# Side-chain swaps in an antibody Fv against a DUF1971 protein

The target is a DUF1971 domain-containing protein from Alphaproteobacteria. The site consists mostly of loops and a short helix near the start of the chain, together with strand residues from near its end.

Target sequence: MFDAATLPAALRADHSLKAGTWGLIQVLEGEVRLTYSDPHMTTVLKPGTPGRIGPQQVHFVEPLGPMKMRVEFYDRPPDG

Starting Fv: VH: EVQLVQSGAEVKKPGSSVKVSCKASGGSLSAAADSWVRQAPGQGLEWMGVIMWIYDITDYAQKFQGRVTITADESTSTAYMELSSLRSEDTAVYYCARIDLKTEDGAFPYWGQGTLVTVSS VL: NFMLTQPHSVSESPGKTVTISCTRSSGSITTKYVQWYQQRPGSAPTTVIYRNSNRASGVPDRFSGSIDSSSNSASLTISGLKTEDEADYYCQSNDDTSDYAVFGGGTKLTVL

A model of the two together, with the target as the first chain:
Amino acid sequence: MFDAATLPAALRADHSLKAGTWGLIQVLEGEVRLTYSDPHMTTVLKPGTPGRIGPQQVHFVEPLGPMKMRVEFYDRPPDG
Amino acid sequence: EVQLVQSGAEVKKPGSSVKVSCKASGGSLSAAADSWVRQAPGQGLEWMGVIMWIYDITDYAQKFQGRVTITADESTSTAYMELSSLRSEDTAVYYCARIDLKTEDGAFPYWGQGTLVTVSS
Amino acid sequence: NFMLTQPHSVSESPGKTVTISCTRSSGSITTKYVQWYQQRPGSAPTTVIYRNSNRASGVPDRFSGSIDSSSNSASLTISGLKTEDEADYYCQSNDDTSDYAVFGGGTKLTVL
Repeated sequence: MFDAATLPAALRADHSLKAGTWGLIQVLEGEVRLTYSDPHMTTVLKPGTPGRIGPQQVHFVEPLGPMKMRVEFYDRPPDG
Repeated sequence: EVQLVQSGAEVKKPGSSVKVSCKASGGSLSAAADSWVRQAPGQGLEWMGVIMWIYDITDYAQKFQGRVTITADESTSTAYMELSSLRSEDTAVYYCARIDLKTEDGAFPYWGQGTLVTVSS
Repeated sequence: NFMLTQPHSVSESPGKTVTISCTRSSGSITTKYVQWYQQRPGSAPTTVIYRNSNRASGVPDRFSGSIDSSSNSASLTISGLKTEDEADYYCQSNDDTSDYAVFGGGTKLTVL
């Protein structure tokens, strides 16, 4: 669980998940901007609008104000 | 309760390197953030760096940049800190501190017992 | 970076209450959470307070943490002081724009 005060600075700059790991960003409160680097794409995450991260997919996140989010990690693609 | 067990005390010569390990007593903590903190004799706590395992991200204090390398072995739930080009002022107790990034309520550090590294001139 | 300033030492009698301050030098104390660690002589630190005011598991409710934004400070309060509370206490908060952990200089608590 992260809020704007606990979200690591490293996650606000380009980073990726290690090989074999998928991420699902769940926003519980507020809004978070997710940016992918290749292809470059930006989307706003909010409750009911999760963010999907593949292995080694370069991305970063930005809180758009007060928020709560968590990241779920999988060893296979979530949702099948 | 998770306990962190660190490798034993070491005596090193100036110019050499030391590698300290930190292992959780149970389970694999792939979503952990492991910080390394040192304490010189009679002094306070000094942050050295962190590794966030699932992201394979490391970050180091500017003072140690270029001399410190933090790594992890997820299969054994073990983090490592290597400090090179040792000097007498690097004599300290080195601690690991681990936070589980997934938990809502357990987001406070658990500390290892410490590893004394003595650099004799 | 900012600094966290603590008194070098405090002392008080058993059964009394002590408050240890932690003052942030620049920027707001409210931007990042404050943790408190206890370190007995010869031992590793242990977490007593995290996220400003939450007690870590197993910490007695006589330990409390608070934030005072007007003085730009955090406080650790120990009521019903016991001789086993004699230790060094460190506050810690993260830098605003990095993952760098800033520690206070530490406070030696003596229980007379």

Binder residues carry the prefix H: (heavy chain) or L: (light chain), and target residues have none. Numbering runs sequentially along each chain and follows no antibody scheme. All structures and outcomes here are computed rather than measured.

In the starting design, CDR-H2 covers a largely hydrophobic patch that includes P8, L11, L17 and F73. CDR-H3 reaches M1 and F2, CDR-L1 meets D3, A5 and T6, and CDR-L3 sits at the start of the helix. Each variant is built on and compared with the current lead, initially the starting design.

## H:S30R/L:Y33V

H:S30R/L:Y33V in the binder is expected to raise affinity for the target. In CDR-H1, the arginine grazes T21, whereas serine has no stable contact. In CDR-L1, valine still rests against A5 and T6 but gives up the tyrosine's packing and hydrogen bond with D3. Elsewhere, H:T103 gains a backbone hydrogen bond with M1, and L:R51 meets T6. This variant cannot apportion credit between the swaps, and both are carried forward.

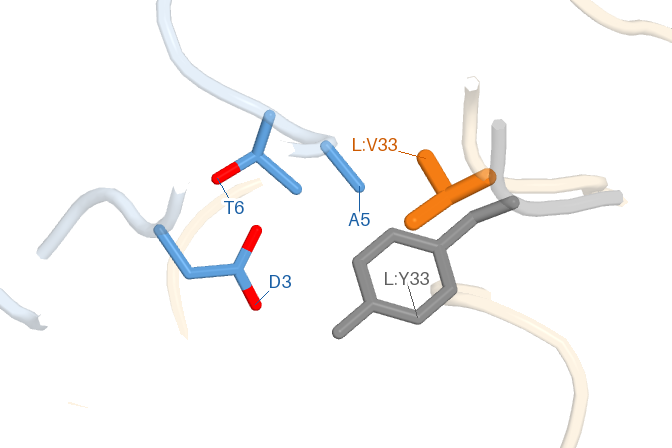
L:Y33V, with the old side chain in gray, the new one in orange, and target residues D3, A5 and T6 in blue. Throughout, dashed lines are the polar contacts of just the one model drawn; the text counts only contacts that most of the models share.

## H:L101V/L:S98Q

For H:L101V/L:S98Q, the computation gives far weaker binding. In the current lead, H:L101 of CDR-H3 lies against F2, while L:S98 of CDR-L3 only brushes A9. The variant cannot be placed reliably, so its contacts are unknown. Valine may be too short to reach F2, but the larger glutamine could also contribute.

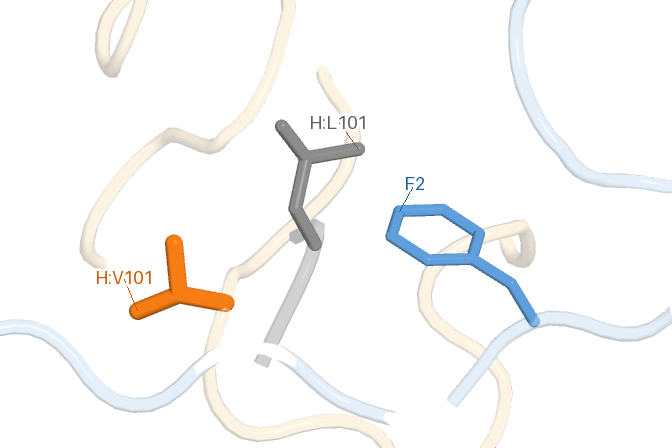
H:L101V near F2, with the variant laid onto the earlier design's pose.

## H:G106F/L:K32D

With H:G106F/L:K32D, predicted affinity worsens. Glycine in CDR-H3 hardly meets M1, whereas phenylalanine packs against P8. In CDR-L1, aspartate removes a positive charge near R12 but only skims A5, and neighboring L:V33 loses its packing there. That loss, or reduced backbone freedom without glycine, may outweigh the apparent gains.

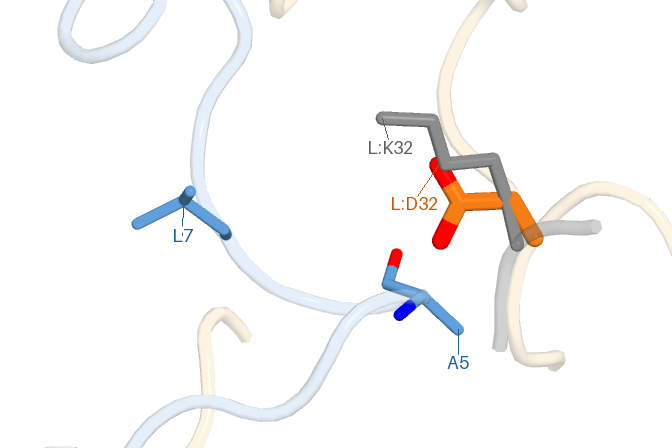
L:K32D with target residues A5 and L7.

## H:E104D

H:E104D leaves the binder's modelled hold on the target about as it was. This CDR-H3 swap keeps the charge but removes a methylene, and packing against M1 fades to a marginal contact. That packing seems to matter little here, and the current lead is retained.

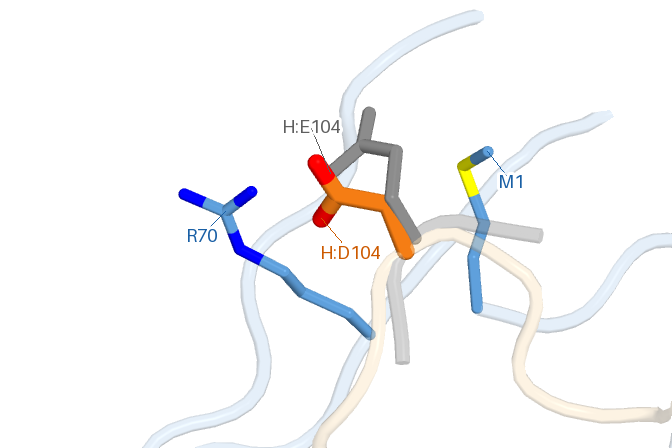
H:E104D with target residues M1 and R70.

## H:I54L

Relative to the current lead, H:I54L makes the predicted interaction weaker. Isoleucine in CDR-H2 fits against L17, T21 and F73, and its backbone hydrogen-bonds to that of K18. Leucine keeps all of this except the L17 contact, and a new salt bridge from H:E104 to R70 does not compensate. Because the residues are isomers, the result suggests that shape matters here as well as hydrophobicity.

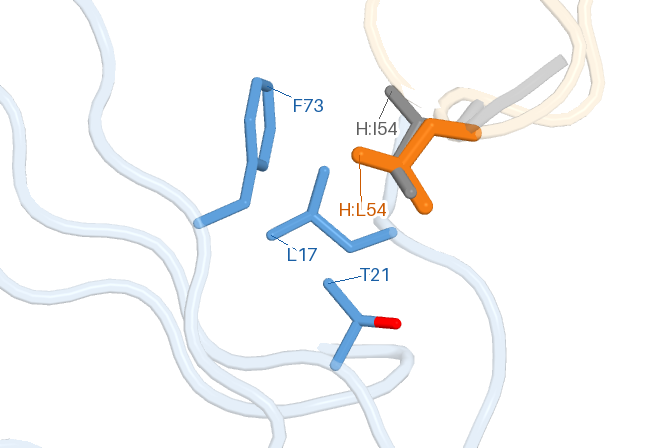
H:I54L with target residues L17, T21 and F73.

## H:I54G/L:T31S/L:D99N

Predicted binding after H:I54G/L:T31S/L:D99N is far worse than that of the current lead, and no dependable arrangement emerges. Glycine removes the side chain that meets L17, T21 and F73. L:D99 packs against P8 and A9 and hydrogen-bonds to the backbone of A9 and A10; neutral asparagine may suit the amide groups at this helix start less well. L:T31 only grazes A4 and A5, so the other swaps are likelier causes, though neither is isolated.

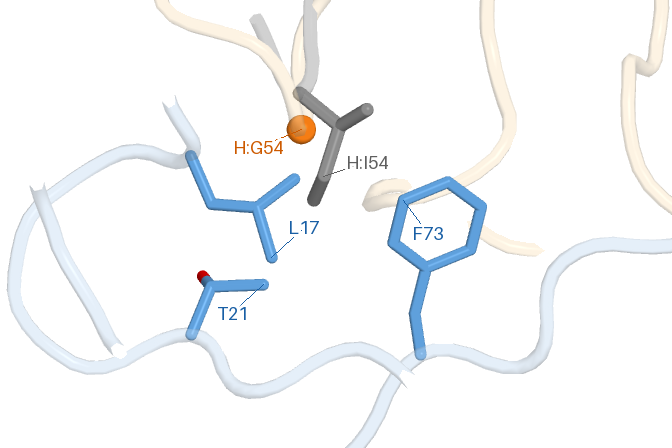
H:I54G with target residues L17, T21 and F73.

## L:K32Y

L:K32Y is expected to leave affinity essentially intact. Tyrosine removes the like-charge pairing with R12, lies against A5 and T6, and hydrogen-bonds to the T6 backbone. L:V33 also gains a backbone hydrogen bond with A5. These favorable-looking contacts do not explain the neutral result, and the swap is not kept.

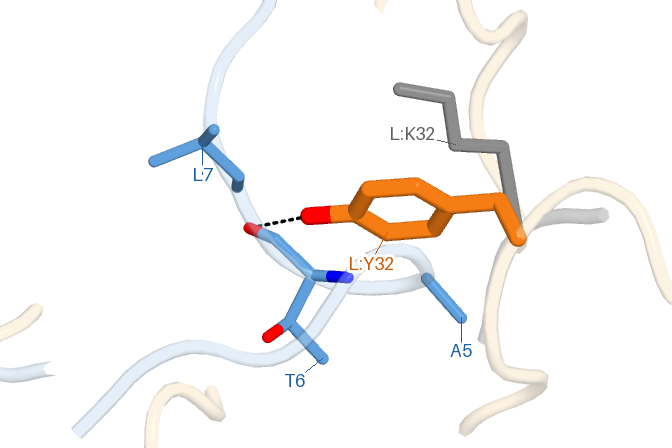
L:K32Y with target residues A5, T6 and L7.

## H:M52V/L:V33M

The computed result for H:M52V/L:V33M is much weaker binding. In the current lead, H:M52 of CDR-H2 rests on P8, and L:V33 on A5 and T6. The variant's placement is too uncertain to assign contacts. A short, branched valine may fail to reach the proline ring, although an effect of the light-chain methionine cannot be excluded.

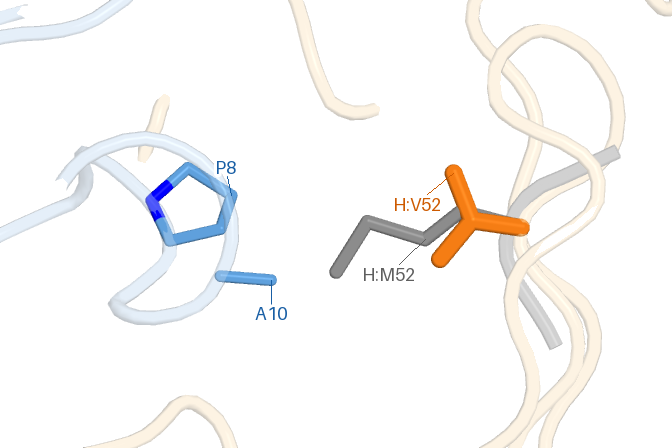
H:M52V near P8 and A10, with the variant laid onto the earlier design's pose.

## H:A31N/H:T103L/H:P109K

With H:A31N/H:T103L/H:P109K, predicted affinity improves. The swapped residues' own contacts do not explain this. In CDR-H1, asparagine only brushes F73, where alanine packs. In CDR-H3, leucine keeps a glancing contact with M1 but lacks threonine's backbone hydrogen bond, and neither H:P109 nor H:K109 steadily engages the target.

Elsewhere, salt bridges form from H:R30 to D75 and from H:E104 to K68, and H:L101 makes a backbone hydrogen bond with M1. Packing is lost between H:K102 and F73 and between L:V33 and A5. The benefit may therefore come from repositioned loops. All three swaps enter the current lead, with none credited individually.

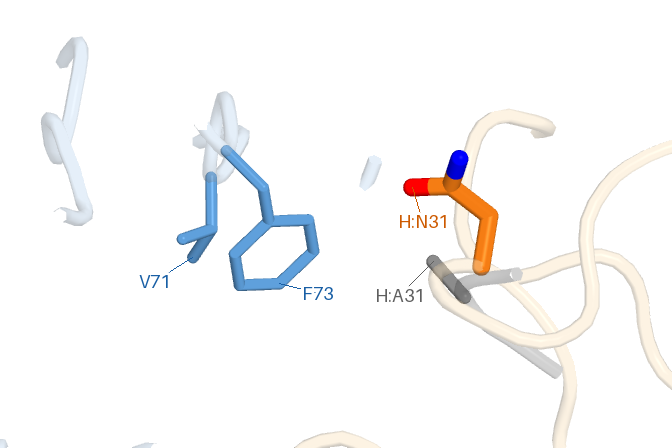
H:A31N with target residues V71 and F73.

## H:E104S

H:E104S leaves the predicted hold on the target much the same. Serine still sits against M1 but loses glutamate's salt bridge to K68. That bridge apparently adds little, perhaps because pairing the charges costs them favorable contact with water. The current lead keeps glutamate.

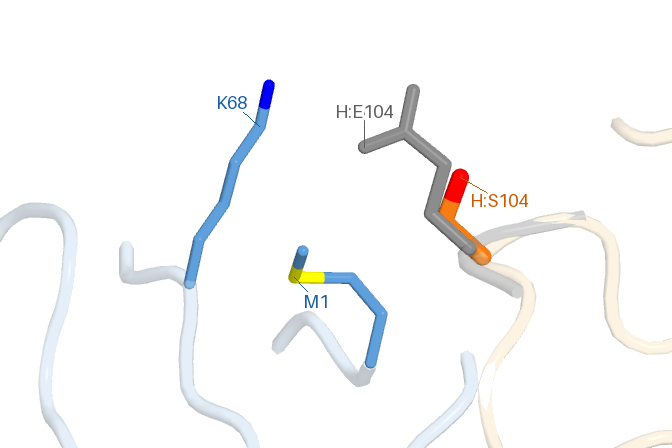
H:E104S with target residues M1 and K68.

## H:W53P/H:L103T

Compared with the current lead, H:W53P/H:L103T weakens the modelled interaction. Tryptophan in CDR-H2 packs against K18, which proline scarcely reaches, while H:T103 skims M1 just as leucine does. New contacts from H:R30 to F73 and from framework residue H:E74 to K18, including a salt bridge, do not make up the difference. Losing the broad ring or constraining the loop with proline is a plausible cause, but the return to threonine may also count.

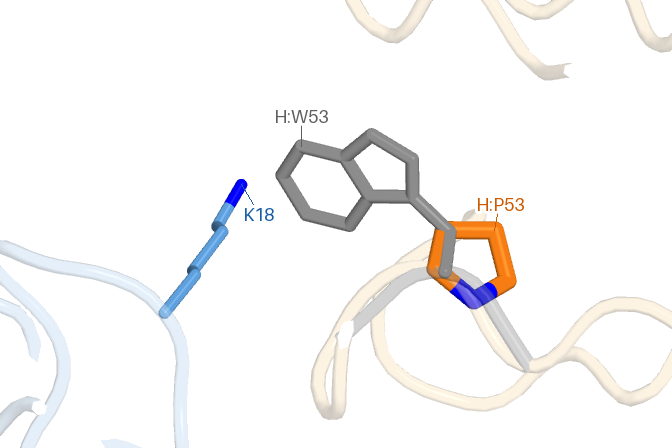
H:W53P with target residue K18.

## L:V33Y

Predicted binding after L:V33Y is better than that of the current lead. Valine here packs only against T6, whereas tyrosine spans D3, A5 and T6 and hydrogen-bonds to D3. L:K32 also gains a hydrogen bond to the A5 backbone. A ring tipped with a hydroxyl seems well suited to this partly polar loop, and the swap is carried forward. Because it restores the starting residue, it suggests that H:S30R drives the first variant's gain, although the surrounding sequence now differs.

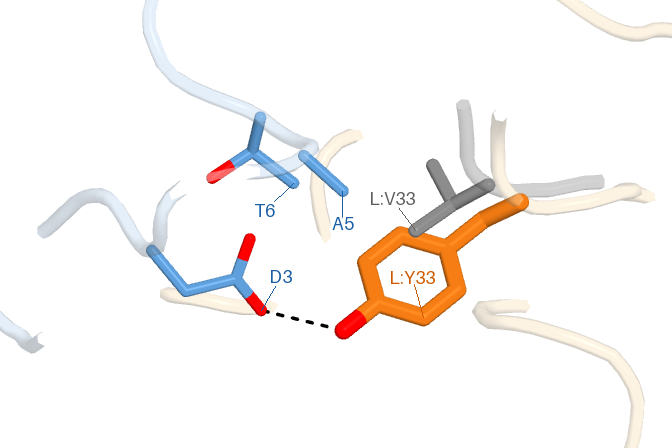
L:V33Y with target residues D3, A5 and T6.

## H:Y55V

H:Y55V is expected to lower affinity for the target. The CDR-H2 tyrosine lies across L11, H15, L17 and F73, while valine retains only L11 and H15. The smaller side chain probably cannot bridge the patch from helix to strand.

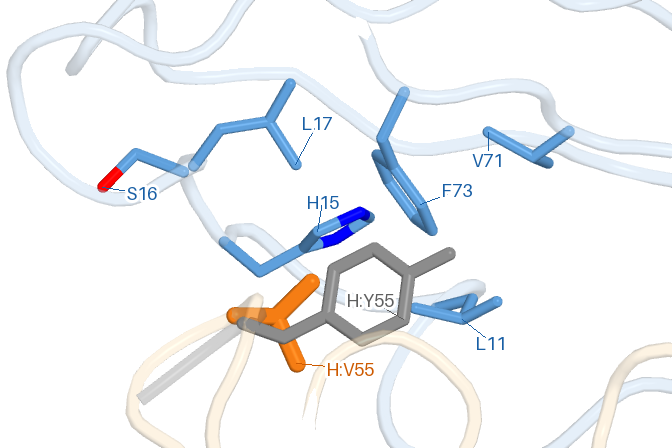
H:Y55V with target residues L11, H15, S16, L17, V71 and F73.

## H:I54V/H:K102M

For H:I54V/H:K102M, the computation gives weaker binding. Valine keeps the F73 contact and the backbone bond with K18, but trades T21 for L17. In CDR-H3, lysine grazes M1, and methionine is similarly peripheral at M1, R70 and V71. H:D56 loses its salt bridge to K18, H:W53 exchanges packing against K18 for a hydrogen bond from its backbone, and H:R30 gains contact with F73. A poorer fit around K18 may be responsible, though the swaps are not tested separately.

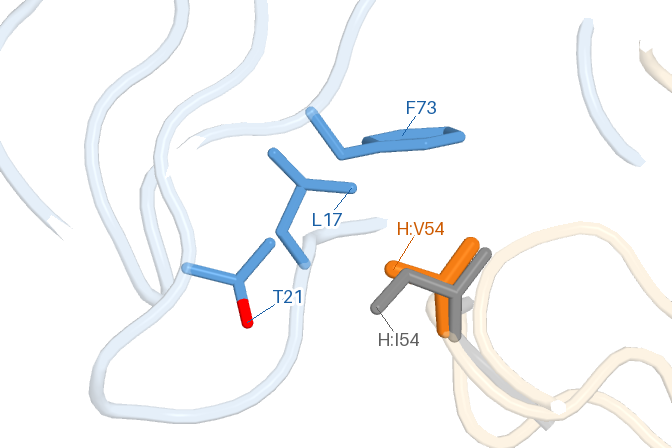
H:I54V with target residues L17, T21 and F73.

## H:W53P/L:D99S

With H:W53P/L:D99S, predicted affinity worsens sharply, and the complex has no trustworthy geometry. The swaps remove the tryptophan beside K18 and the aspartate that hydrogen-bonds to the backbone of A9 and A10. The earlier variant containing H:W53P suffers less, which points to an added cost from the short, uncharged serine. This remains an inference, since the variants also differ elsewhere.

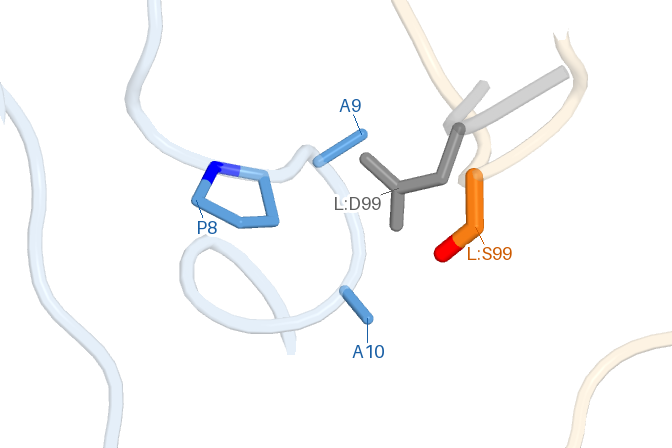
L:D99S with target residues P8, A9 and A10.

## The resulting design

The best design overall is the lead obtained after L:V33Y. It differs from the start by H:S30R/H:A31N/H:T103L/H:P109K and is predicted to bind far better, with a confidently modelled interface.

Final Fv: VH: EVQLVQSGAEVKKPGSSVKVSCKASGGSLRNAADSWVRQAPGQGLEWMGVIMWIYDITDYAQKFQGRVTITADESTSTAYMELSSLRSEDTAVYYCARIDLKLEDGAFKYWGQGTLVTVSS VL: NFMLTQPHSVSESPGKTVTISCTRSSGSITTKYVQWYQQRPGSAPTTVIYRNSNRASGVPDRFSGSIDSSSNSASLTISGLKTEDEADYYCQSNDDTSDYAVFGGGTKLTVL

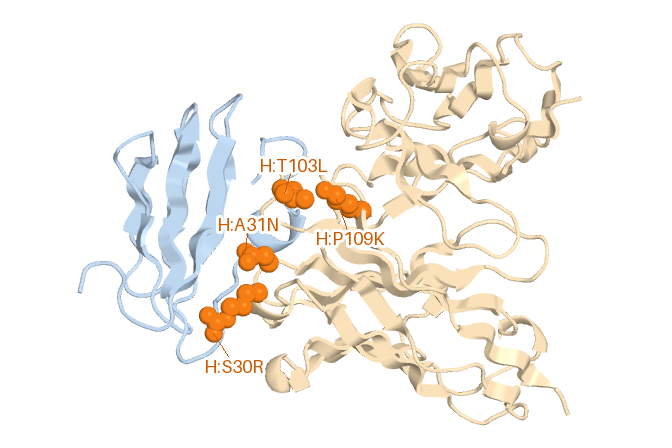
The whole final complex, with the target in pale blue, the binder in pale orange, and side chains that differ from the start as orange spheres.

## What the target wants from a binder

The predictions favor a closely fitted hydrophobic CDR-H2. Single swaps support isoleucine at H:54, against T21 and F73, and a large aromatic side chain at H:55, reaching from L11 to F73. They also support tyrosine at L:33, which combines packing with a hydrogen bond to D3.

Combined swaps suggest, less directly, keeping H:M52 on P8, H:W53 on K18, H:L101 on F2 and the L:D99 carboxylate at the helix start. They also favor H:R30, which pairs with D75, and H:N31, H:L103 and H:K109 as a set. H:104 tolerates aspartate or serine, and L:32 tolerates tyrosine.

The predictions disfavor shrinking or reshaping the hydrophobic side chains of CDR-H2, and both variants that neutralize L:D99 fare very poorly. Preserving these central contacts appears more valuable than adding peripheral ones, which need not improve predicted binding.